# Designing a minibinder for receptor-type tyrosine-protein phosphatase delta

The target is a fibronectin type-III domain of mouse receptor-type tyrosine-protein phosphatase delta.

Target sequence: VPGKPRLVINHTQMNTALIQWHPPVDTFGPLQGYRLKFGRKDMEPLTTLEFSEKEDHFTATDIHKGASYVFRLSARNKVGFGEEMVKEISVPEE

Starting binder: NPPPPLKLRIDERGRVTYENVSDPEHLRLIARAEELLRRIAAVDPDFIRKKGLHYPVEAPDPEAFRNVLRWIVRRLERGLAEARRLKAAGGGSQ

The two are predicted to dock like this:
Amino acid sequence: VPGKPRLVINHTQMNTALIQWHPPVDTFGPLQGYRLKFGRKDMEPLTTLEFSEKEDHFTATDIHKGASYVFRLSARNKVGFGEEMVKEISVPEE
Amino acid sequence: NPPPPLKLRIDERGRVTYENVSDPEHLRLIARAEELLRRIAAVDPDFIRKKGLHYPVEAPDPEAFRNVLRWIVRRLERGLAEARRLKAAGGGSQ
């Protein structure tokens, strides 16, 4: 399975976050895509969205002020999904 | 028991399926995505596969599902514009 992708999150407007990623250093075969799991911290289940290997970003909307969110991203090859890169953000009240 | 998740799949041919979806706003967004996929395929039948415009989605709640659907629609709008631009630049004459 591939290694952890690199994940960067920027709060770009009042209620949105831009999530950007890059392929893992070690893919152990051709990449076939990514899986993003995200939602409010400590609230299960998370939303799951899968992307092709050609996508490199997602924009999360309706991000609530004062809340914390978790983002879990893994890359896939023909063996399966690899290790998750995990980022948490806390949204300021203002 | 938690309610079943809302699901959508857009495959590599641009075919759309969904499960546990009844909200009229969700259905309108899915119909918009289907129309955009048809228009993209009309410009270039291979564009969806080549650009990786296929997205499995599972969301636990209607707000999360709506927000992912809106992202997909905007991504497909950009895809259609790109397909038209590349066709105009690459071919030209009739």

All structures and binding changes here are computed predictions, unconfirmed by measurement.

## 1. K51→E + R74→Q

Q: Is the interaction likely to be reinforced by K51→E + R74→Q in the binder's second and third helices?

A: No, likely undermined, so the starting design remains the current lead. E51 forms a salt bridge with target K54, while Q74 loses arginine's faint contact with target T59. Binder Y55 leaves target F51, and binder N67 shifts from target D62 toward F58, T59 and A60. These shifts may outweigh the new charge pair, but neither substitution is tested alone.

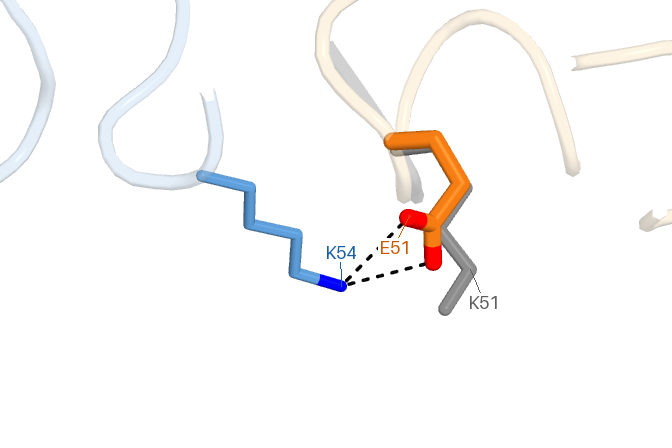
K51→E beside target K54, with the old binder overlaid on the new pose: old side chain gray, new orange, target blue. Dashes in these pictures mark polar contacts in a single prediction; the text follows the consensus of the predictions, so the two can differ.

## 2. K50→E + H54→R

Q: Is K50→E + H54→R predicted to be beneficial, detrimental or neutral?

A: Beneficial, and this variant becomes the current lead. Binder position 50, in the second helix, only grazes target K54 before and after. In the following loop, R54 keeps histidine's light contacts with target E50 and S52 and also brushes F51. Such small differences neither explain the gain nor show which substitution supplies it.

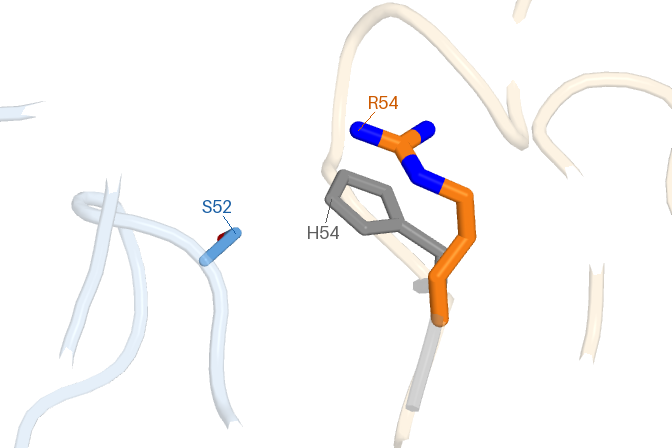
H54→R beside target S52.

## 3. V68→P

Q: Is V68→P, in the binder's third helix, expected to impair binding?

A: Yes, severely, and it is discarded. V68 rests against target L49, whereas the variant cannot be placed on the target with confidence. Proline lacks the backbone NH that a helix needs, so it probably distorts this part of the binding face.

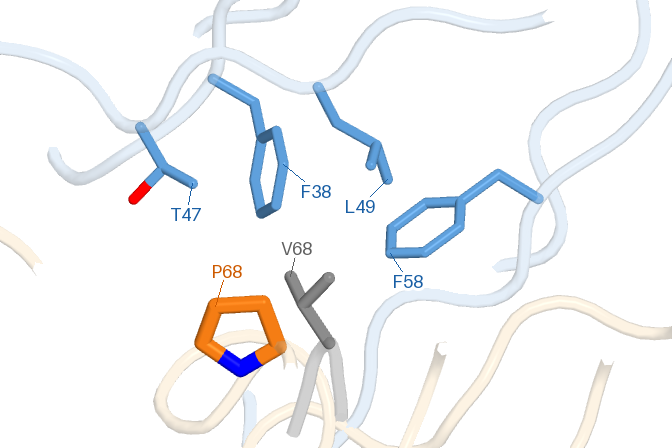
V68→P overlaid on the earlier pose, near target F38, T47, L49 and F58.

## 4. R75→E

Q: Is R75→E, farther along that helix, a predicted gain, loss or neutral change?

A: A loss, so arginine stays. Its salt bridge with target E55 gives way to two neighboring negative charges. E75 hydrogen-bonds to target H57 and binder W71 gains contact with target L49, but these apparently cannot offset the repulsion.

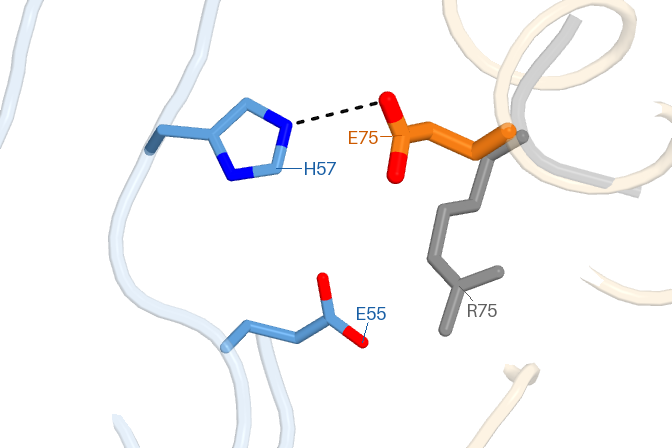
R75→E beside target E55 and H57.

## 5. R13→L

Q: Good or bad for predicted binding: R13→L?

A: Neither, and the current lead stands. Neither side chain in this binder loop makes lasting contact with the target, which probably explains the indifference.

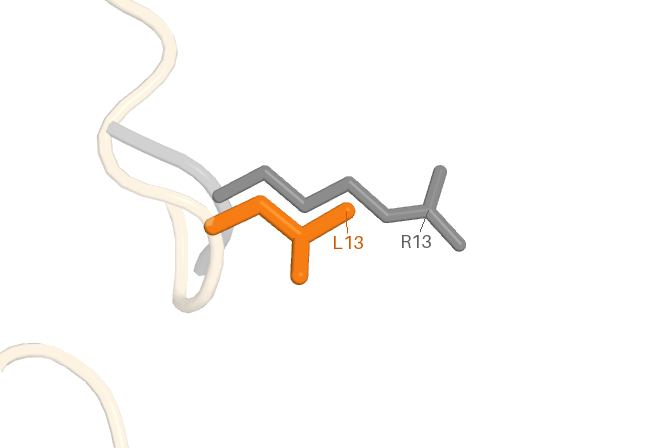
R13→L, with no target residue near enough to show.

## 6. E58→T

Q: Is the interaction likely to be reinforced by E58→T in the binder's third strand?

A: No, likely left as is, so E58 stays. Both residues pair with target T48 through backbone hydrogen bonding, which presumably depends little on the side chain.

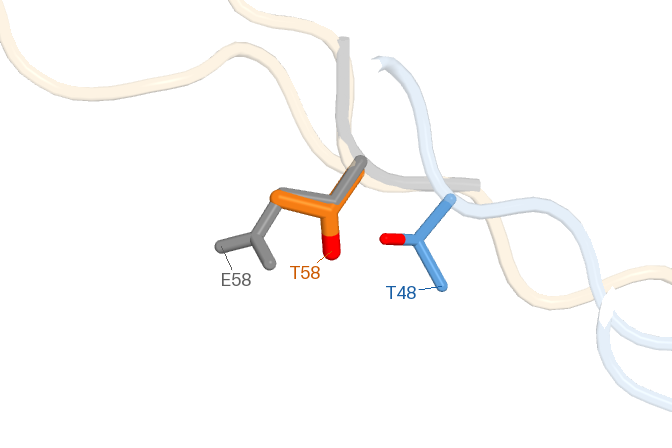
E58→T beside target T48.

## 7. N67→R

Q: Which predicted label fits N67→R in the third helix: beneficial, detrimental or neutral?

A: Neutral, and it is not adopted. N67 hydrogen-bonds to target D62 and the backbone of T61. R67 bonds to the backbone of both and leans on T61 instead of D62. Binder R66 loses its salt bridge with target D62, but binder E63 escapes that residue's like charge, so the effects may cancel.

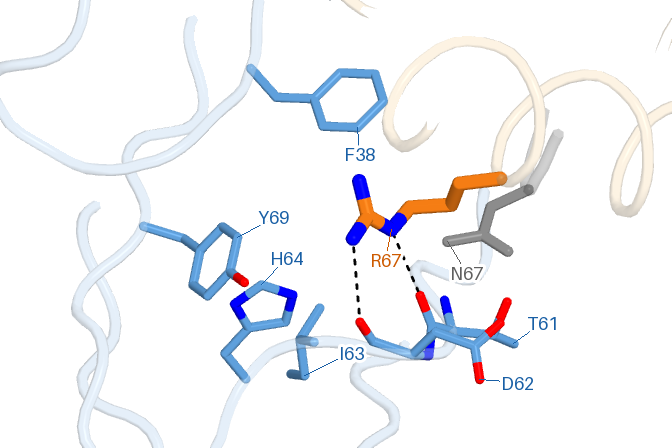
N67→R near target T61, D62 and H64.

## 8. L53→V

Q: Is L53→V, in the loop before the binder's third strand, expected to impair binding?

A: Yes, severely, so leucine stays. L53 only skims target E55, and V53 makes no lasting target contact. That hardly explains so large a drop; leucine may instead support the shape of the loop.

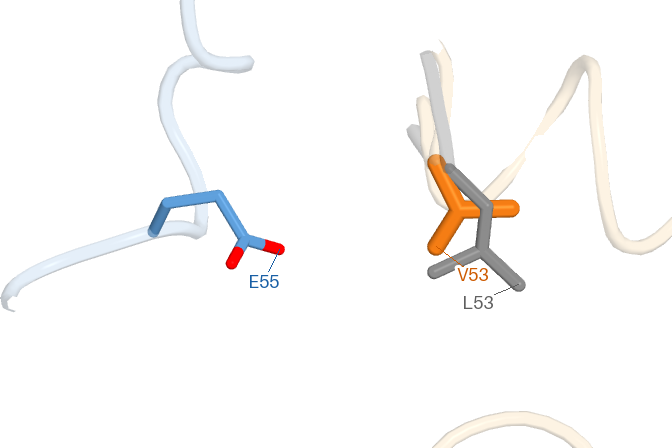
L53→V near target E55.

## 9. R54→H

Q: Gain, loss or neutral: what is predicted for R54→H?

A: A loss, and R54 stays. This restores histidine while keeping binder E50, so R54 appears to contribute to the gain in variant 2. The contacts do not say why: H54 sits more firmly against target S52 than arginine does, and binder G52 regains a backbone hydrogen bond to that residue.

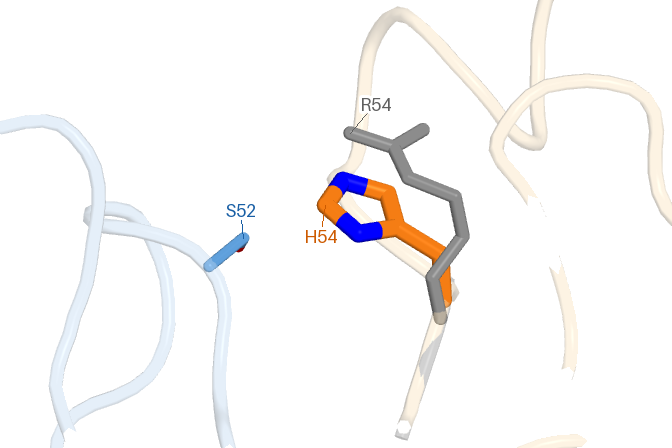
R54→H beside target S52.

## 10. V68→T

Q: Is V68→T expected to be good or bad for binding?

A: Bad, so valine stays. Both side chains lie against target L49 and have similar shapes, but threonine replaces a methyl group with a hydroxyl. That polar group probably suits this hydrophobic patch poorly.

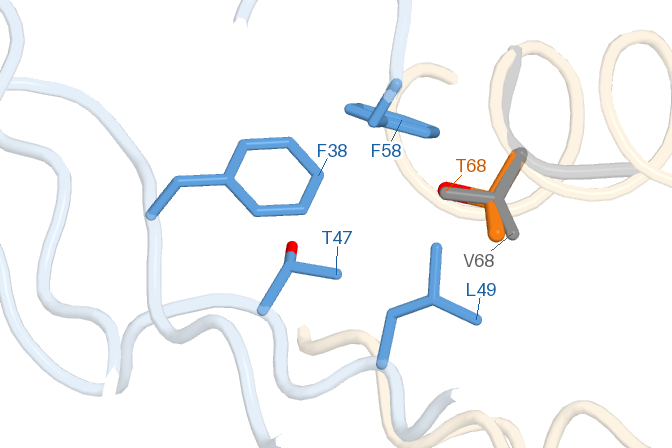
V68→T among target F38, T47, L49 and F58.

## 11. R54→D

Q: Is R54→D likely to reinforce the interaction?

A: No, it is likely left as is, and the current lead stands. Of arginine's light contacts with target E50, F51 and S52, aspartate keeps only the first. Tolerance of a charge reversal suggests that positive charge is not arginine's advantage over histidine.

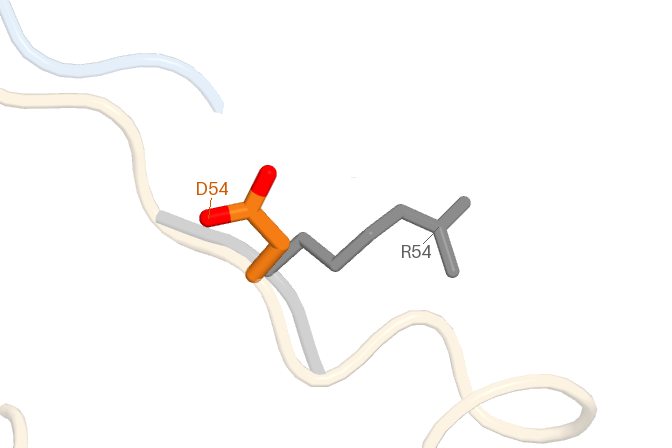
R54→D, with no target residue close enough to draw.

## 12. G52→T + N67→H

Q: Should G52→T + N67→H be labelled beneficial, detrimental or neutral for predicted binding?

A: Strongly detrimental, and both are dropped. In the current lead, loop residue G52 brushes target S52 and N67 hydrogen-bonds to target T61 and D62. The variant yields no reliable bound arrangement. Glycine may allow a turn that threonine resists, or histidine may fit poorly; the pair cannot separate these possibilities.

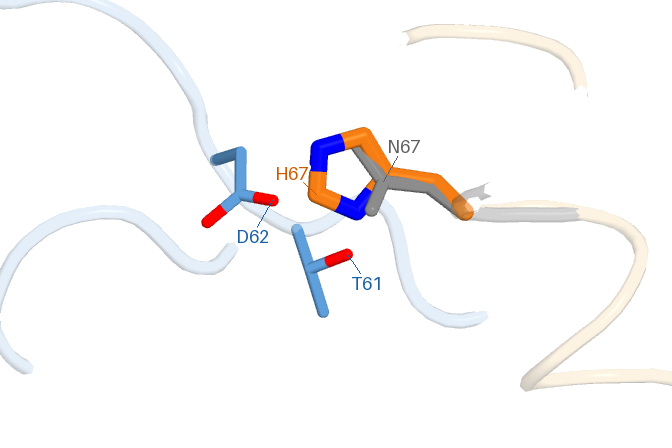
N67→H overlaid on the earlier pose, beside target T61 and D62.

## 13. P56→I

Q: Does P56→I, in the binder's third strand, impair predicted binding?

A: No, it improves it, and this variant becomes the current lead. Like proline, I56 lies against target E50 and pairs with its backbone. Nearby, binder G52 and R54 engage target S52 more closely, and R54 hydrogen-bonds to the backbone of target Q32. Binder E63 and N67 lose hydrogen bonds to target H64 and T61, respectively. Removing proline's ring frees a backbone NH and may let the strand and loop settle better.

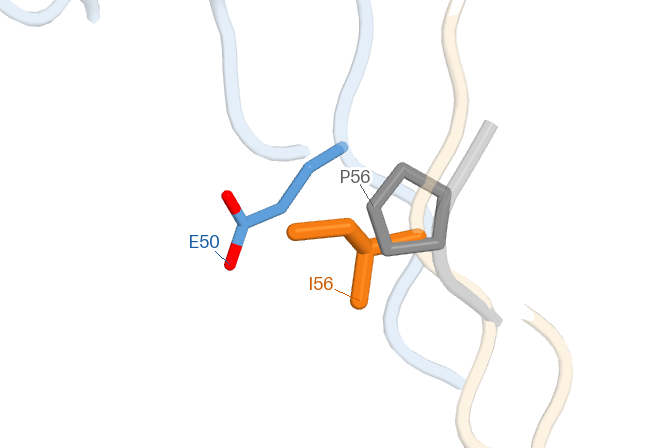
P56→I beside target E50.

## 14. K51→N

Q: Is K51→N, in the second helix, a gain, a loss or neutral for predicted binding?

A: Neutral, so K51 stays. Both residues only graze target S52 and K54, suggesting a peripheral position. Binder N67 gains hydrogen bonds to target T61 without evident benefit.

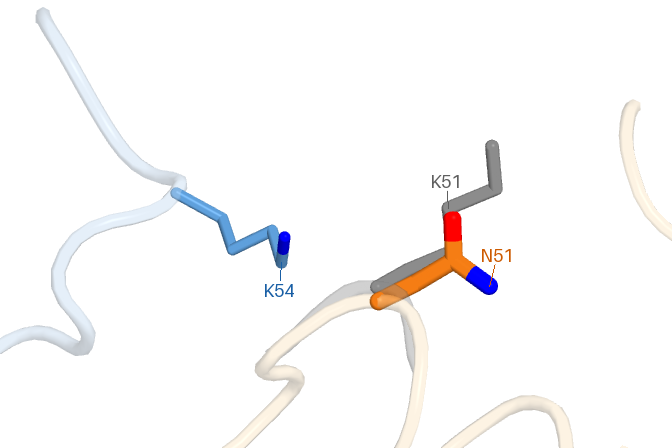
K51→N near target K54.

## 15. A64→L

Q: Good or bad for computed binding: A64→L in the third helix?

A: Neither, and alanine stays. A64 just reaches target T47, while the larger leucine presses against both T47 and F38. Binder Y55 and A59 gain contact with target L49 and T47, respectively, but binder P60 loses target L46 and T47. The extra bulk seems to redistribute packing without improving it.

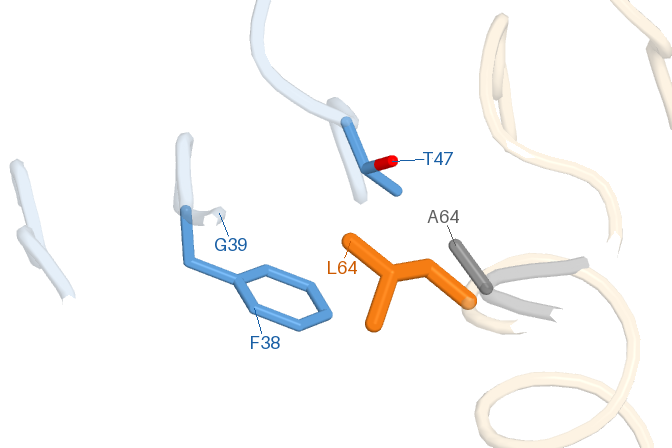
A64→L beside target F38, G39 and T47.

## 16. I56→L

Q: Is the interaction likely to be reinforced by I56→L?

A: No, likely unchanged, so I56 stays. Leucine preserves both the backbone pairing and the packing with target E50. Either branched hydrophobic residue seems to serve, consistent with a benefit from removing proline.

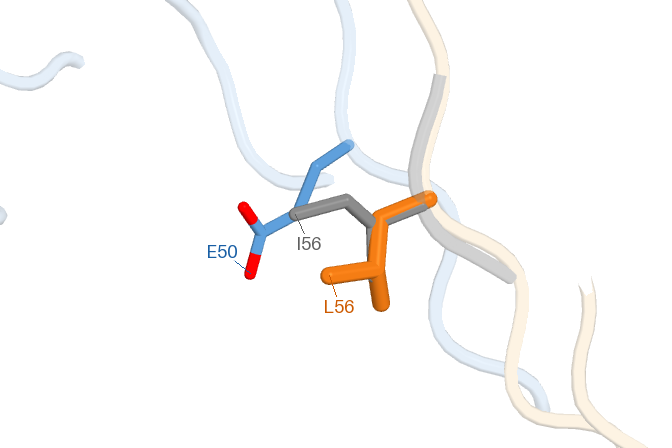
I56→L beside target E50.

## 17. R54→Y

Q: Beneficial, detrimental or neutral: what is the prediction for R54→Y?

A: Neutral, and it is not adopted. In the current lead, R54 lies against target S52, bonds to the Q32 backbone and forms a salt bridge with E53. Tyrosine keeps only the S52 contact, while binder E63 gains a hydrogen bond to target H64. Arginine's polar contacts therefore look dispensable.

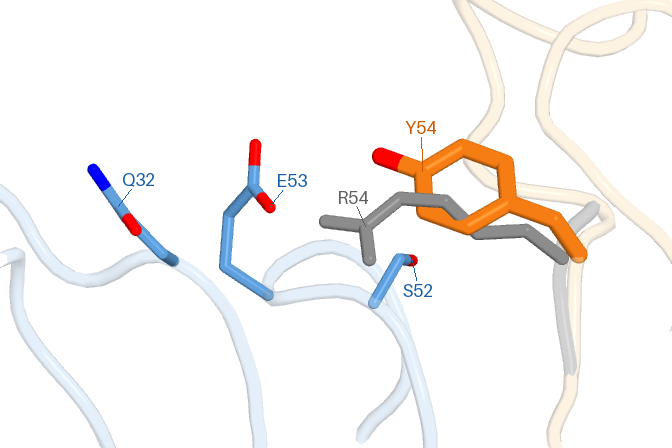
R54→Y near target Q32, S52 and E53.

## 18. R54→V + A59→N

Q: Is R54→V + A59→N expected to impair binding?

A: Yes, and both are discarded. V54 keeps contact with target S52 but loses Q32 and E53. In the third strand, N59 trades alanine's slight contact with target T47 for packing against P45. Binder P60 loses target L46, although binder E63 and N67 gain hydrogen bonds. Tyrosine gives up the same arginine contacts without penalty, so their loss alone is an unlikely explanation, and neither substitution can be singled out.

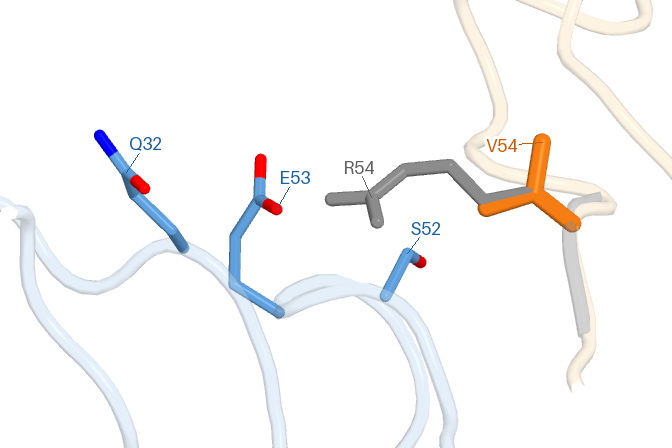
R54→V near target Q32, S52 and E53.

## 19. R54→A + W71→M

Q: Is R54→A + W71→M predicted to be a gain, a loss or neutral?

A: A large loss, so the current lead stands. A54 only skims target E50, F51 and S52. In the third helix, W71 spans target F51, F58 and T59, whereas methionine retains only F58. Binder Y55 also loses its packing against target E55. Removing the broad aromatic ring is a plausible cause, but no variant isolates it.

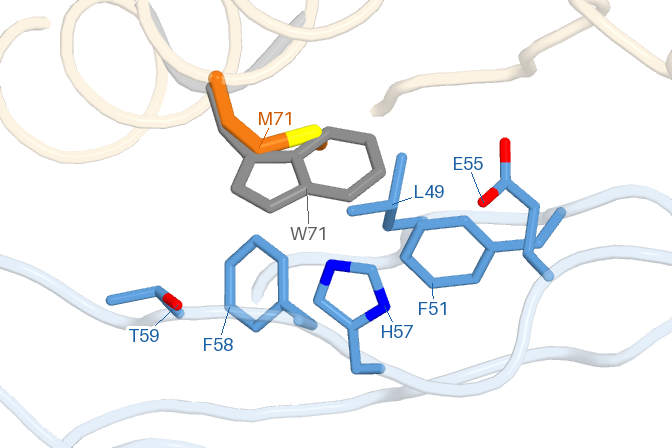
W71→M among target L49, F51, F58 and T59.

## What this target wants from a binder

The best design carries K50→E + H54→R + P56→I. It is predicted to bind far better than the starting design, with a confidently modelled interface.

Final binder: NPPPPLKLRIDERGRVTYENVSDPEHLRLIARAEELLRRIAAVDPDFIREKGLRYIVEAPDPEAFRNVLRWIVRRLERGLAEARRLKAAGGGSQ

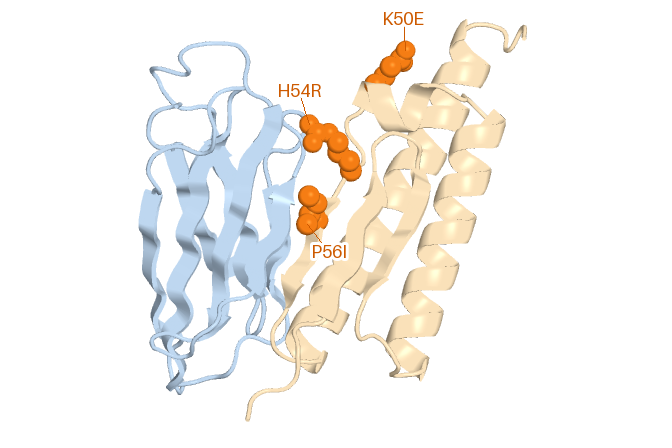
The final complex, with the target pale blue, the binder pale orange and the changed side chains as orange spheres.

The predictions favor a binder strand that pairs with the backbone of target T48 and E50, with isoleucine or leucine rather than proline at binder position 56. On either side, binder Y55 covers target F51 and E55, and binder P60 meets target P45, L46 and T47, though neither is varied here.

In the third helix, they favor hydrophobic V68 against target L49 and positive R75 opposite target E55. The large aromatic W71, over target F51, F58 and T59, looks worth keeping, although it is changed only in a pair. Near target T61 and D62, binder position 67 accepts asparagine or arginine, both hydrogen-bond donors.

In the loop, the predictions favor binder L53 and, less certainly, G52. Position 54 accepts arginine, aspartate or tyrosine, but fares worse with histidine.

They argue against proline or threonine at binder position 68, glutamate at 75 and valine at 53. Extra contacts alone, such as those from leucine at 64, do not ensure a predicted gain.